The target is a glyoxalase-like domain-containing protein from Actinomycetes, possibly a single domain of it. The binder is an antibody Fv, numbered sequentially along each chain rather than by an antibody scheme. All structures and binding effects here come from computation, not measurement.

Target sequence: MSAARFKDLCLDAADHQALADWWCAALGYVRHEGEAPGDPSGPVPIVDPAGRGPMIWLNPVPEPKTVKNRLHFDVDGDTGALLAAGATLVRARGGDISWDVLADPEGNEFCCFAPEDD

Starting design: VH: EVQLVESGGGLVQPGGSLRLSCAASGFTFSSFNMNWVRQAPGKGLEWVSYINMLGGVIYYADSVKGRFTISRDNAKNSLYLQMNSLRAEDTAVYYCARQYVPSLLLPDDDKNAYWGQGTLVTVSS VL: DIVMTQSPLSLPVTPGEPASISCRSSQSYDPEILKLLFDWYLQKPGQSPQLLIYLGSERASGVPDRFSGSGSGTDFTLKISRVEAEDVGVYYCMQALNIATFGQGTRLEIK

Computed backbone of the complex, before any changes:
Amino acid sequence: MSAARFKDLCLDAADHQALADWWCAALGYVRHEGEAPGDPSGPVPIVDPAGRGPMIWLNPVPEPKTVKNRLHFDVDGDTGALLAAGATLVRARGGDISWDVLADPEGNEFCCFAPEDD
Amino acid sequence: EVQLVESGGGLVQPGGSLRLSCAASGFTFSSFNMNWVRQAPGKGLEWVSYINMLGGVIYYADSVKGRFTISRDNAKNSLYLQMNSLRAEDTAVYYCARQYVPSLLLPDDDKNAYWGQGTLVTVSS
Amino acid sequence: DIVMTQSPLSLPVTPGEPASISCRSSQSYDPEILKLLFDWYLQKPGQSPQLLIYLGSERASGVPDRFSGSGSGTDFTLKISRVEAEDVGVYYCMQALNIATFGQGTRLEIK
């Protein structure tokens, strides 16, 4: 038996409420049921309503991001739709990579893979 | 009604500094990426700087990098451009421009890019 | 460096006749995404620029249907089916991948 089991992801954010809404729109996630309006300064859990992806906590921190993250999300998705939603292209696919590197509204890098069509 | 109102332009000597402001109203400012664009007298449009919705990504044109600093304050619905070490070639009308992102966060309708009326910066001895 | 090349730079037109402005991007990337990042703007005399076409081909709100945008890959075209006096001004193409880049502008004038 391992000493730990993977549970949830946590994403630190300066504006965690706005970033939670952005990732909900991007991933098709929703805010966790039972998060009544209350303390807007508390962490915000978002969940995959299909139950397949991990819960993500948007945790408020005072500091902005300053350096490249060492942990990234990977998503299957439509780069054009994400750019239209306010993601920023950091590095276009081509050369030695077959995915796009995007950034969310707070500058967190993530990789976007085109879904395989069969 | 969407409004973008630039201010802070004026006459300044080379090497001087100015701070431009842009007051936004009539839309959810924090849902939009923002740009500064300038136009020298009798010339075309030149992009200056970009800042995304929550300020996490910032880009500058090579001609201003290291001298200009873009920032935003979403609580005050305001965009800023701090311009240092000004040069004669920085003389231009400076526009605040909203770059719209489509409907994932906004359910609807006014998705246009909007530009302010501009503020004139003149760098002259 | 990304360059946006407009042609022609000067476009005198008789009222009621069609006009066409082309723009070529030096960008190399997925052509469908490049189209999504491509805009046309009009700057009328004494005014700020206003959006005409976004997503390569979609008319902005309030833009008459005599304006149309088309393009694929790196080549984009703005057409005006019948030029009217109010169409006078400078037309700019713009593409915003990582940074925004404007074309040089096309001055449309009534002759």

Heavy-chain CDR-H2 lies against the target's Pro105 loop and Thr88, and reaches the helix carrying Ala18, Leu19 and Trp22. CDR-H3 rests on Ala84 and Ala85, at the end of another target helix. The light chain covers that helix's Thr79, Gly80 and Leu83, along with nearby Leu89, Ala92 and Asp100. Each mutant is made from the best design so far, called the parent.

## Mutant 1: heavy-chain Leu104Phe

Leu104, in CDR-H3, rests against target Ala85. The short version for Leu104Phe: likely better binding, by prediction. The phenylalanine keeps Ala85 and reaches target Ala25, while heavy-chain Leu105 also settles onto Ala85. Alanines leave a shallow, nonpolar surface, which a broad ring probably covers more fully than leucine does. The swap is carried forward.

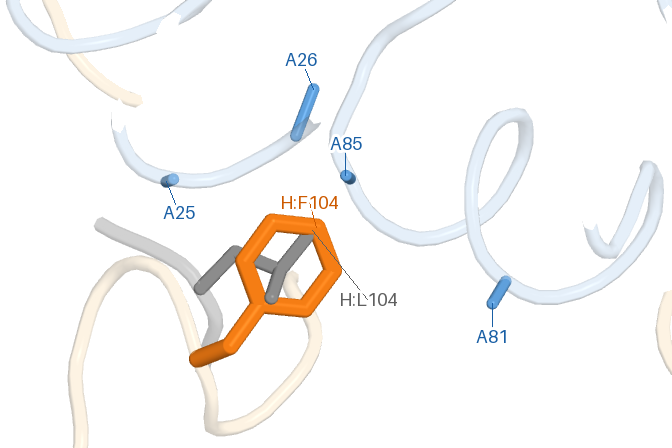
Heavy-chain Leu104Phe near target Ala25, Ala26, Ala81 and Ala85, with the old side chain gray, the new one orange and target residues blue. In every panel, a dashed line is a polar contact in that particular model; the text goes by what most predictions agree on, which may be fewer bonds.

## Mutant 2: heavy-chain Asn33Tyr + Asn52Ser + Pro102Ile, light-chain Tyr29Gln

In the heavy chain, Asn33 grazes target Gly86, Asn52 hydrogen-bonds to the backbone of Asp104 and Pro105, and Pro102 sits on Ala84 and Ala85. Light-chain Tyr29 lies against target Leu89, Ala92 and Asp100, hydrogen-bonding to the last.

In silico, this mutant's affinity falls far below the parent's. No reliable pose emerges, so there are no new contacts to read, and the loss cannot be assigned to any one swap. The parent stays.

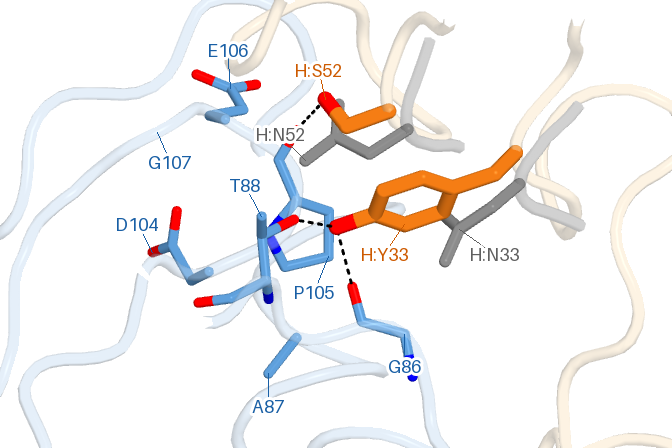
Heavy-chain Asn52Ser and Asn33Tyr, with target Gly86, Thr88, Asp104 and Pro105.

## Mutant 3: heavy-chain Pro102Leu

Pro102, in CDR-H3, touches target Ala84 and Ala85. The predicted verdict on Pro102Leu: an equivalent binder. Leucine, which has the backbone NH that proline lacks, makes a main-chain hydrogen bond with Ala84 and still leans on it, but leaves Ala85. Heavy-chain Val101 picks up Ala85, while Leu105 moves from there to target Asp21. The loop seems to trade contacts without net gain, and the swap is not kept.

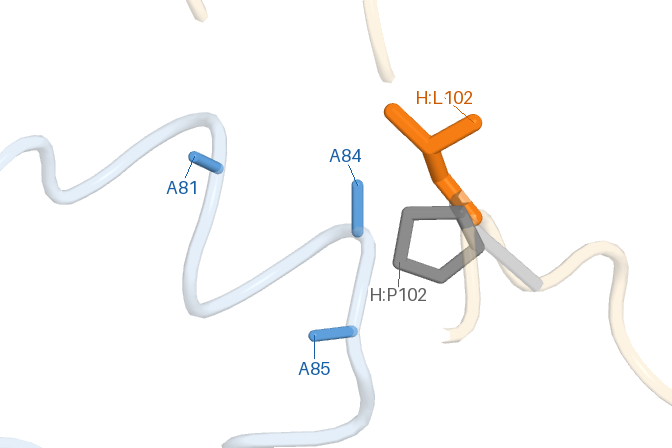
Heavy-chain Pro102Leu beside target Ala81, Ala84 and Ala85.

## Mutant 4: heavy-chain Asn52Thr

Asn52, in CDR-H2, touches target Pro105 and hydrogen-bonds to the backbone there and at Asp104. Benchmarked against the parent, Asn52Thr ranks higher for predicted binding. Threonine gives up the Asp104 bond but keeps both the bond and the packing at Pro105, and light-chain Ile33 gains target Gly80. A compact, branched side chain may fit this loop better, enough to outweigh the lost bond. This becomes the parent.

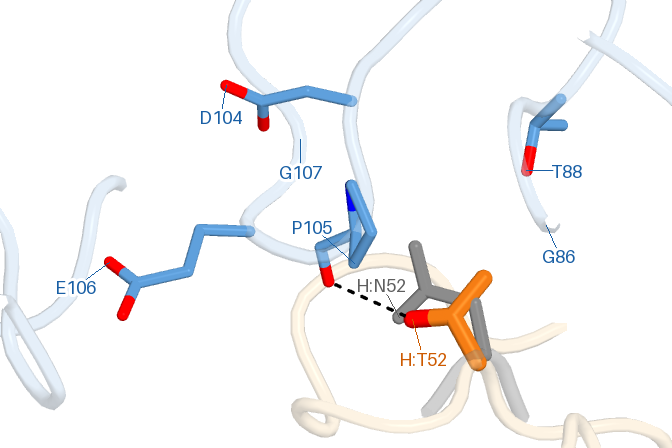
Heavy-chain Asn52Thr with target Thr88, Asp104, Pro105 and Glu106.

## Mutant 5: heavy-chain Ser103Thr

Ser103, in CDR-H3, only brushes target Ala84 and Ala85. Here is the computed call for Ser103Thr: binding is flat. Threonine makes no lasting contact, so the extra methyl group apparently has little to work with. Serine stays.

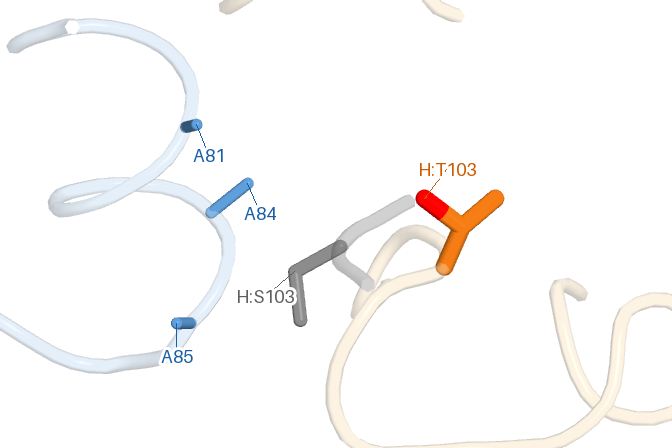
Heavy-chain Ser103Thr near target Ala81, Ala84 and Ala85.

## Mutant 6: heavy-chain Gln99Arg

Gln99, at the base of CDR-H3, has no consistent contact with the target. In short, Gln99Arg is predicted to bind better. Arginine does not engage the target either. Elsewhere, light-chain Asp30 comes against target Arg93, and heavy-chain Met53 loses Trp22. An indirect effect on loop shape is possible, but the contacts do not settle the cause. The swap is carried forward.

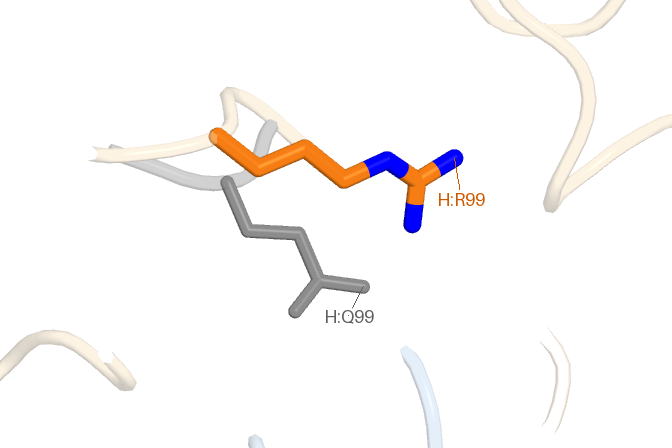
Heavy-chain Gln99Arg, with no target residue close enough to draw.

## Mutant 7: heavy-chain Gly55Asn + Val57Ile + Phe104Asp, light-chain Asp30Asn

In the heavy chain, Gly55 skims target Pro105, Val57 sits on Thr88, and Phe104 covers Ala25, Ala26, Ala81 and Ala85. Light-chain Asp30 forms a salt bridge with target Arg93.

The mutant's modelled affinity drops sharply relative to the parent's. Asn55 still only skims Pro105 and Ile57 adds target Gly107, but the new Asp104 and Asn30 both disengage. Heavy-chain Tyr50 also loses its hydrogen bond to target Thr88. Placing a charge over the alanines and removing the charge facing Arg93 are both plausible costs, though neither is isolated. None of the swaps is kept.

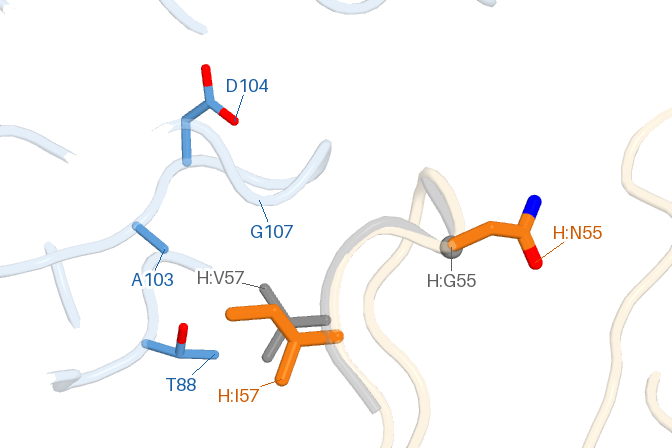
Heavy-chain Val57Ile and Gly55Asn, with target Thr88, Ala103, Asp104 and Gly107.

## Mutant 8: light-chain Ala96Pro

Ala96, in CDR-L3, makes no regular contact with the target. The computed verdict on Ala96Pro: an impaired binder. Proline is also out of contact, yet light-chain Tyr29 loses its hydrogen bond to target Asp100, and Asp30 its salt bridge to Arg93. Proline's constrained backbone may shift CDR-L3 and, through it, neighbouring CDR-L1. Alanine stays.

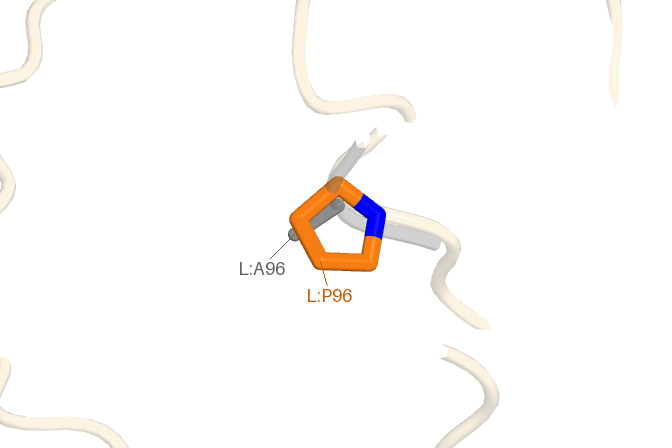
Light-chain Ala96Pro, with no target residue near enough to show.

## Mutant 9: light-chain Tyr29Arg

Tyr29, in CDR-L1, lies on target Leu89 and Ala92 and hydrogen-bonds to Asp100. Set against the parent, Tyr29Arg ranks far lower for predicted binding. Arginine could in principle pair with Asp100, but it touches only Ala92, and the bond from heavy-chain Tyr50 to target Thr88 disappears. A flexible cation seems a poor substitute for a ring on this partly nonpolar patch, especially near target Arg93. The parent stays.

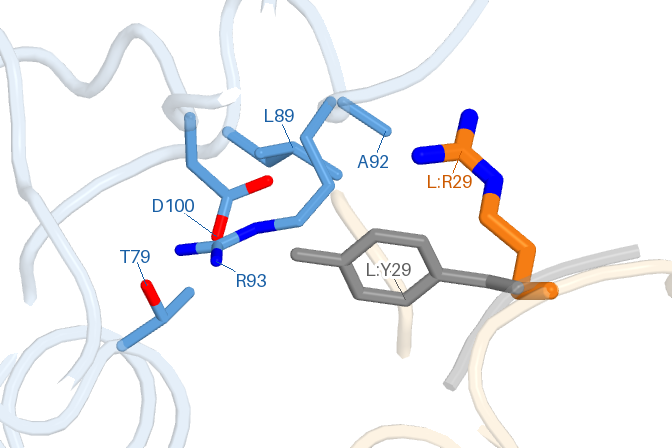
Light-chain Tyr29Arg among target Leu89, Ala92, Arg93 and Asp100.

## Mutant 10: light-chain Tyr29Lys

The same tyrosine, spanning target Leu89, Ala92 and Asp100, now becomes lysine. The predicted call for Tyr29Lys: binding is down steeply. Lysine holds no contact, light-chain Asp30 lets go of target Arg93, and heavy-chain Tyr50 again loses its Thr88 bond. As with arginine, a charge opposite to Asp100 apparently cannot replace the tyrosine's fit. The swap is dropped.

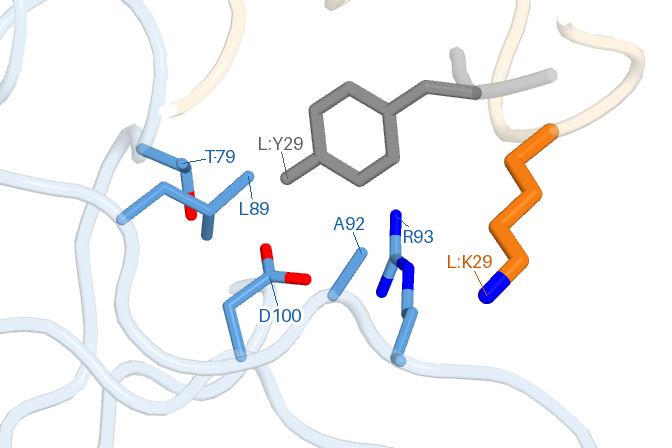
Light-chain Tyr29Lys with target Leu89, Ala92, Arg93 and Asp100.

## Mutant 11: heavy-chain Leu54Phe

Leu54, in CDR-H2, sits between target Ala18 and Leu19 on one side and Pro105 and Glu106 on the other. The short version for Leu54Phe: weaker binding is expected. The ring keeps those neighbours and adds target Trp22, and heavy-chain Asn33 gains a hydrogen bond to the Gly86 backbone. These gains do not explain the decline, though the site may be too snug for a rigid ring. Leucine stays.

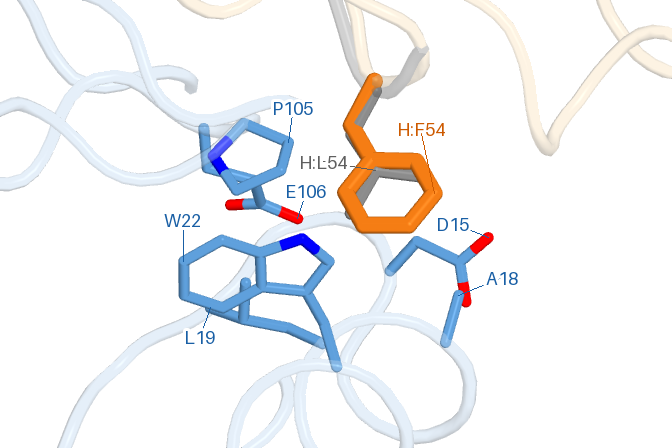
Heavy-chain Leu54Phe with target Ala18, Leu19, Trp22, Pro105 and Glu106.

## Mutant 12: heavy-chain Phe32Tyr + Val101Gly + Pro102Leu, light-chain Ala100Met

Heavy-chain Val101 rests on target Ala84, which Pro102 now only grazes. Neither heavy-chain Phe32 nor light-chain Ala100 keeps contact with the target.

In silico, the mutant's affinity improves over the parent's. Gly101 and Leu102 make main-chain hydrogen bonds with target Ala84 and Ala85 respectively, and the leucine side chain reaches Asp21 and Trp22. Heavy-chain Asn33 bonds to the Gly86 backbone, Met53 regains Trp22, and Phe104 adds Ala84. Tyr32 and Met100 stay off the target.

Pro102Leu alone was neutral in an earlier parent, so context seems to matter. Glycine may let the loop settle against the end of the helix, but no single swap can take the credit. All four are carried forward.

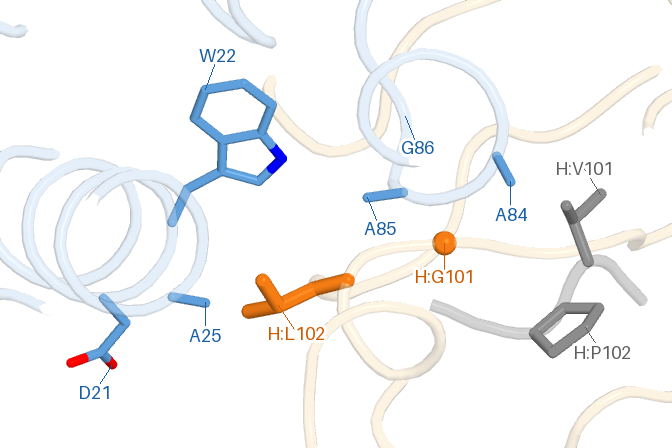
Heavy-chain Pro102Leu and Val101Gly, with the old binder laid onto the new pose, near target Asp21, Trp22, Ala84 and Ala85.

## Mutant 13: light-chain Tyr29Val

In the new parent, Tyr29 touches target Leu89, Ala92 and Asp100 and retains its hydrogen bond. The modelled verdict on Tyr29Val: a weaker binder. Valine just brushes Leu89 and Ala92 and cannot bond to Asp100. Nonpolar character alone appears insufficient without tyrosine's reach and hydroxyl. Tyrosine stays.

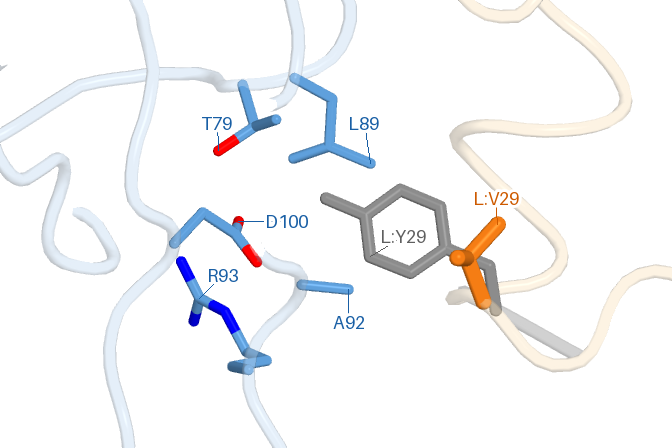
Light-chain Tyr29Val near target Leu89, Ala92 and Asp100.

## Mutant 14: light-chain Leu36Ile

Leu36, in CDR-L1, lies over target Gly80. Compared with the parent, Leu36Ile ranks about equal for predicted binding. Isoleucine makes the same contact, suggesting that this flat spot on the helix accepts either branching pattern. The parent is retained.

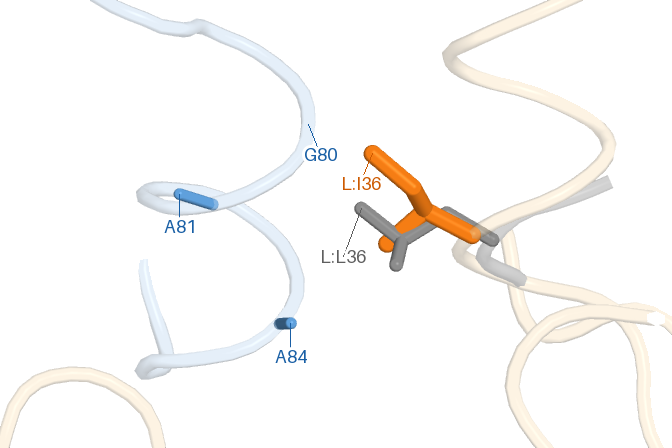
Light-chain Leu36Ile beside target Gly80, Ala81 and Ala84.

## The final design and what the target wants

The best design is mutant 12, predicted to bind far better than the start, with a confidently modelled interface. It carries heavy-chain Phe32Tyr + Asn52Thr + Gln99Arg + Val101Gly + Pro102Leu + Leu104Phe and light-chain Ala100Met.

Final design: VH: EVQLVESGGGLVQPGGSLRLSCAASGFTFSSYNMNWVRQAPGKGLEWVSYITMLGGVIYYADSVKGRFTISRDNAKNSLYLQMNSLRAEDTAVYYCARRYGLSFLLPDDDKNAYWGQGTLVTVSS VL: DIVMTQSPLSLPVTPGEPASISCRSSQSYDPEILKLLFDWYLQKPGQSPQLLIYLGSERASGVPDRFSGSGSGTDFTLKISRVEAEDVGVYYCMQALNIMTFGQGTRLEIK

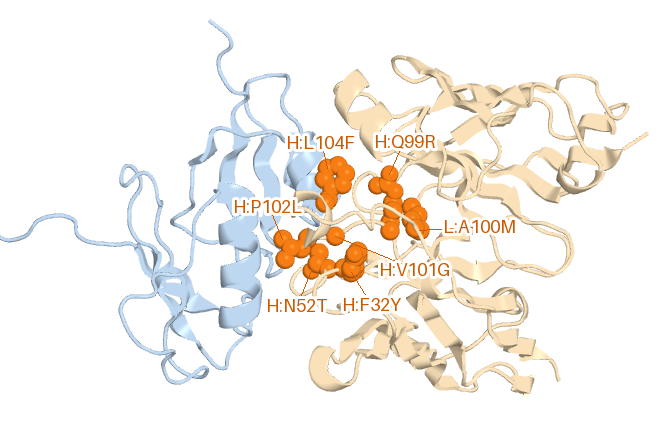
The whole final complex, with the target pale blue, the binder pale orange and side chains that differ from the start as orange spheres.

The predictions favor nonpolar cover for the target's alanine-rich helices, supplied by heavy-chain Phe104 and Leu105. They also favor a CDR-H3 backbone that bonds to target Ala84 and Ala85, as Gly101 and Leu102 do within their group of swaps. At the target's Pro105 loop, they prefer heavy-chain Thr52 to asparagine and Leu54 to phenylalanine. Heavy-chain Tyr50 bonds to target Thr88, a link missing from several of the weakest mutants.

In the light chain, the predictions favor Tyr29, whose ring covers target Leu89 and Ala92 while its hydroxyl meets Asp100. An acidic Asp30 complements target Arg93, and either leucine or isoleucine serves at position 36. Positions out of contact matter too, with arginine preferred to glutamine at heavy-chain 99. The predictions argue against arginine, lysine or valine at light-chain 29, proline at light-chain 96 and, less certainly, a negative charge at heavy-chain 104.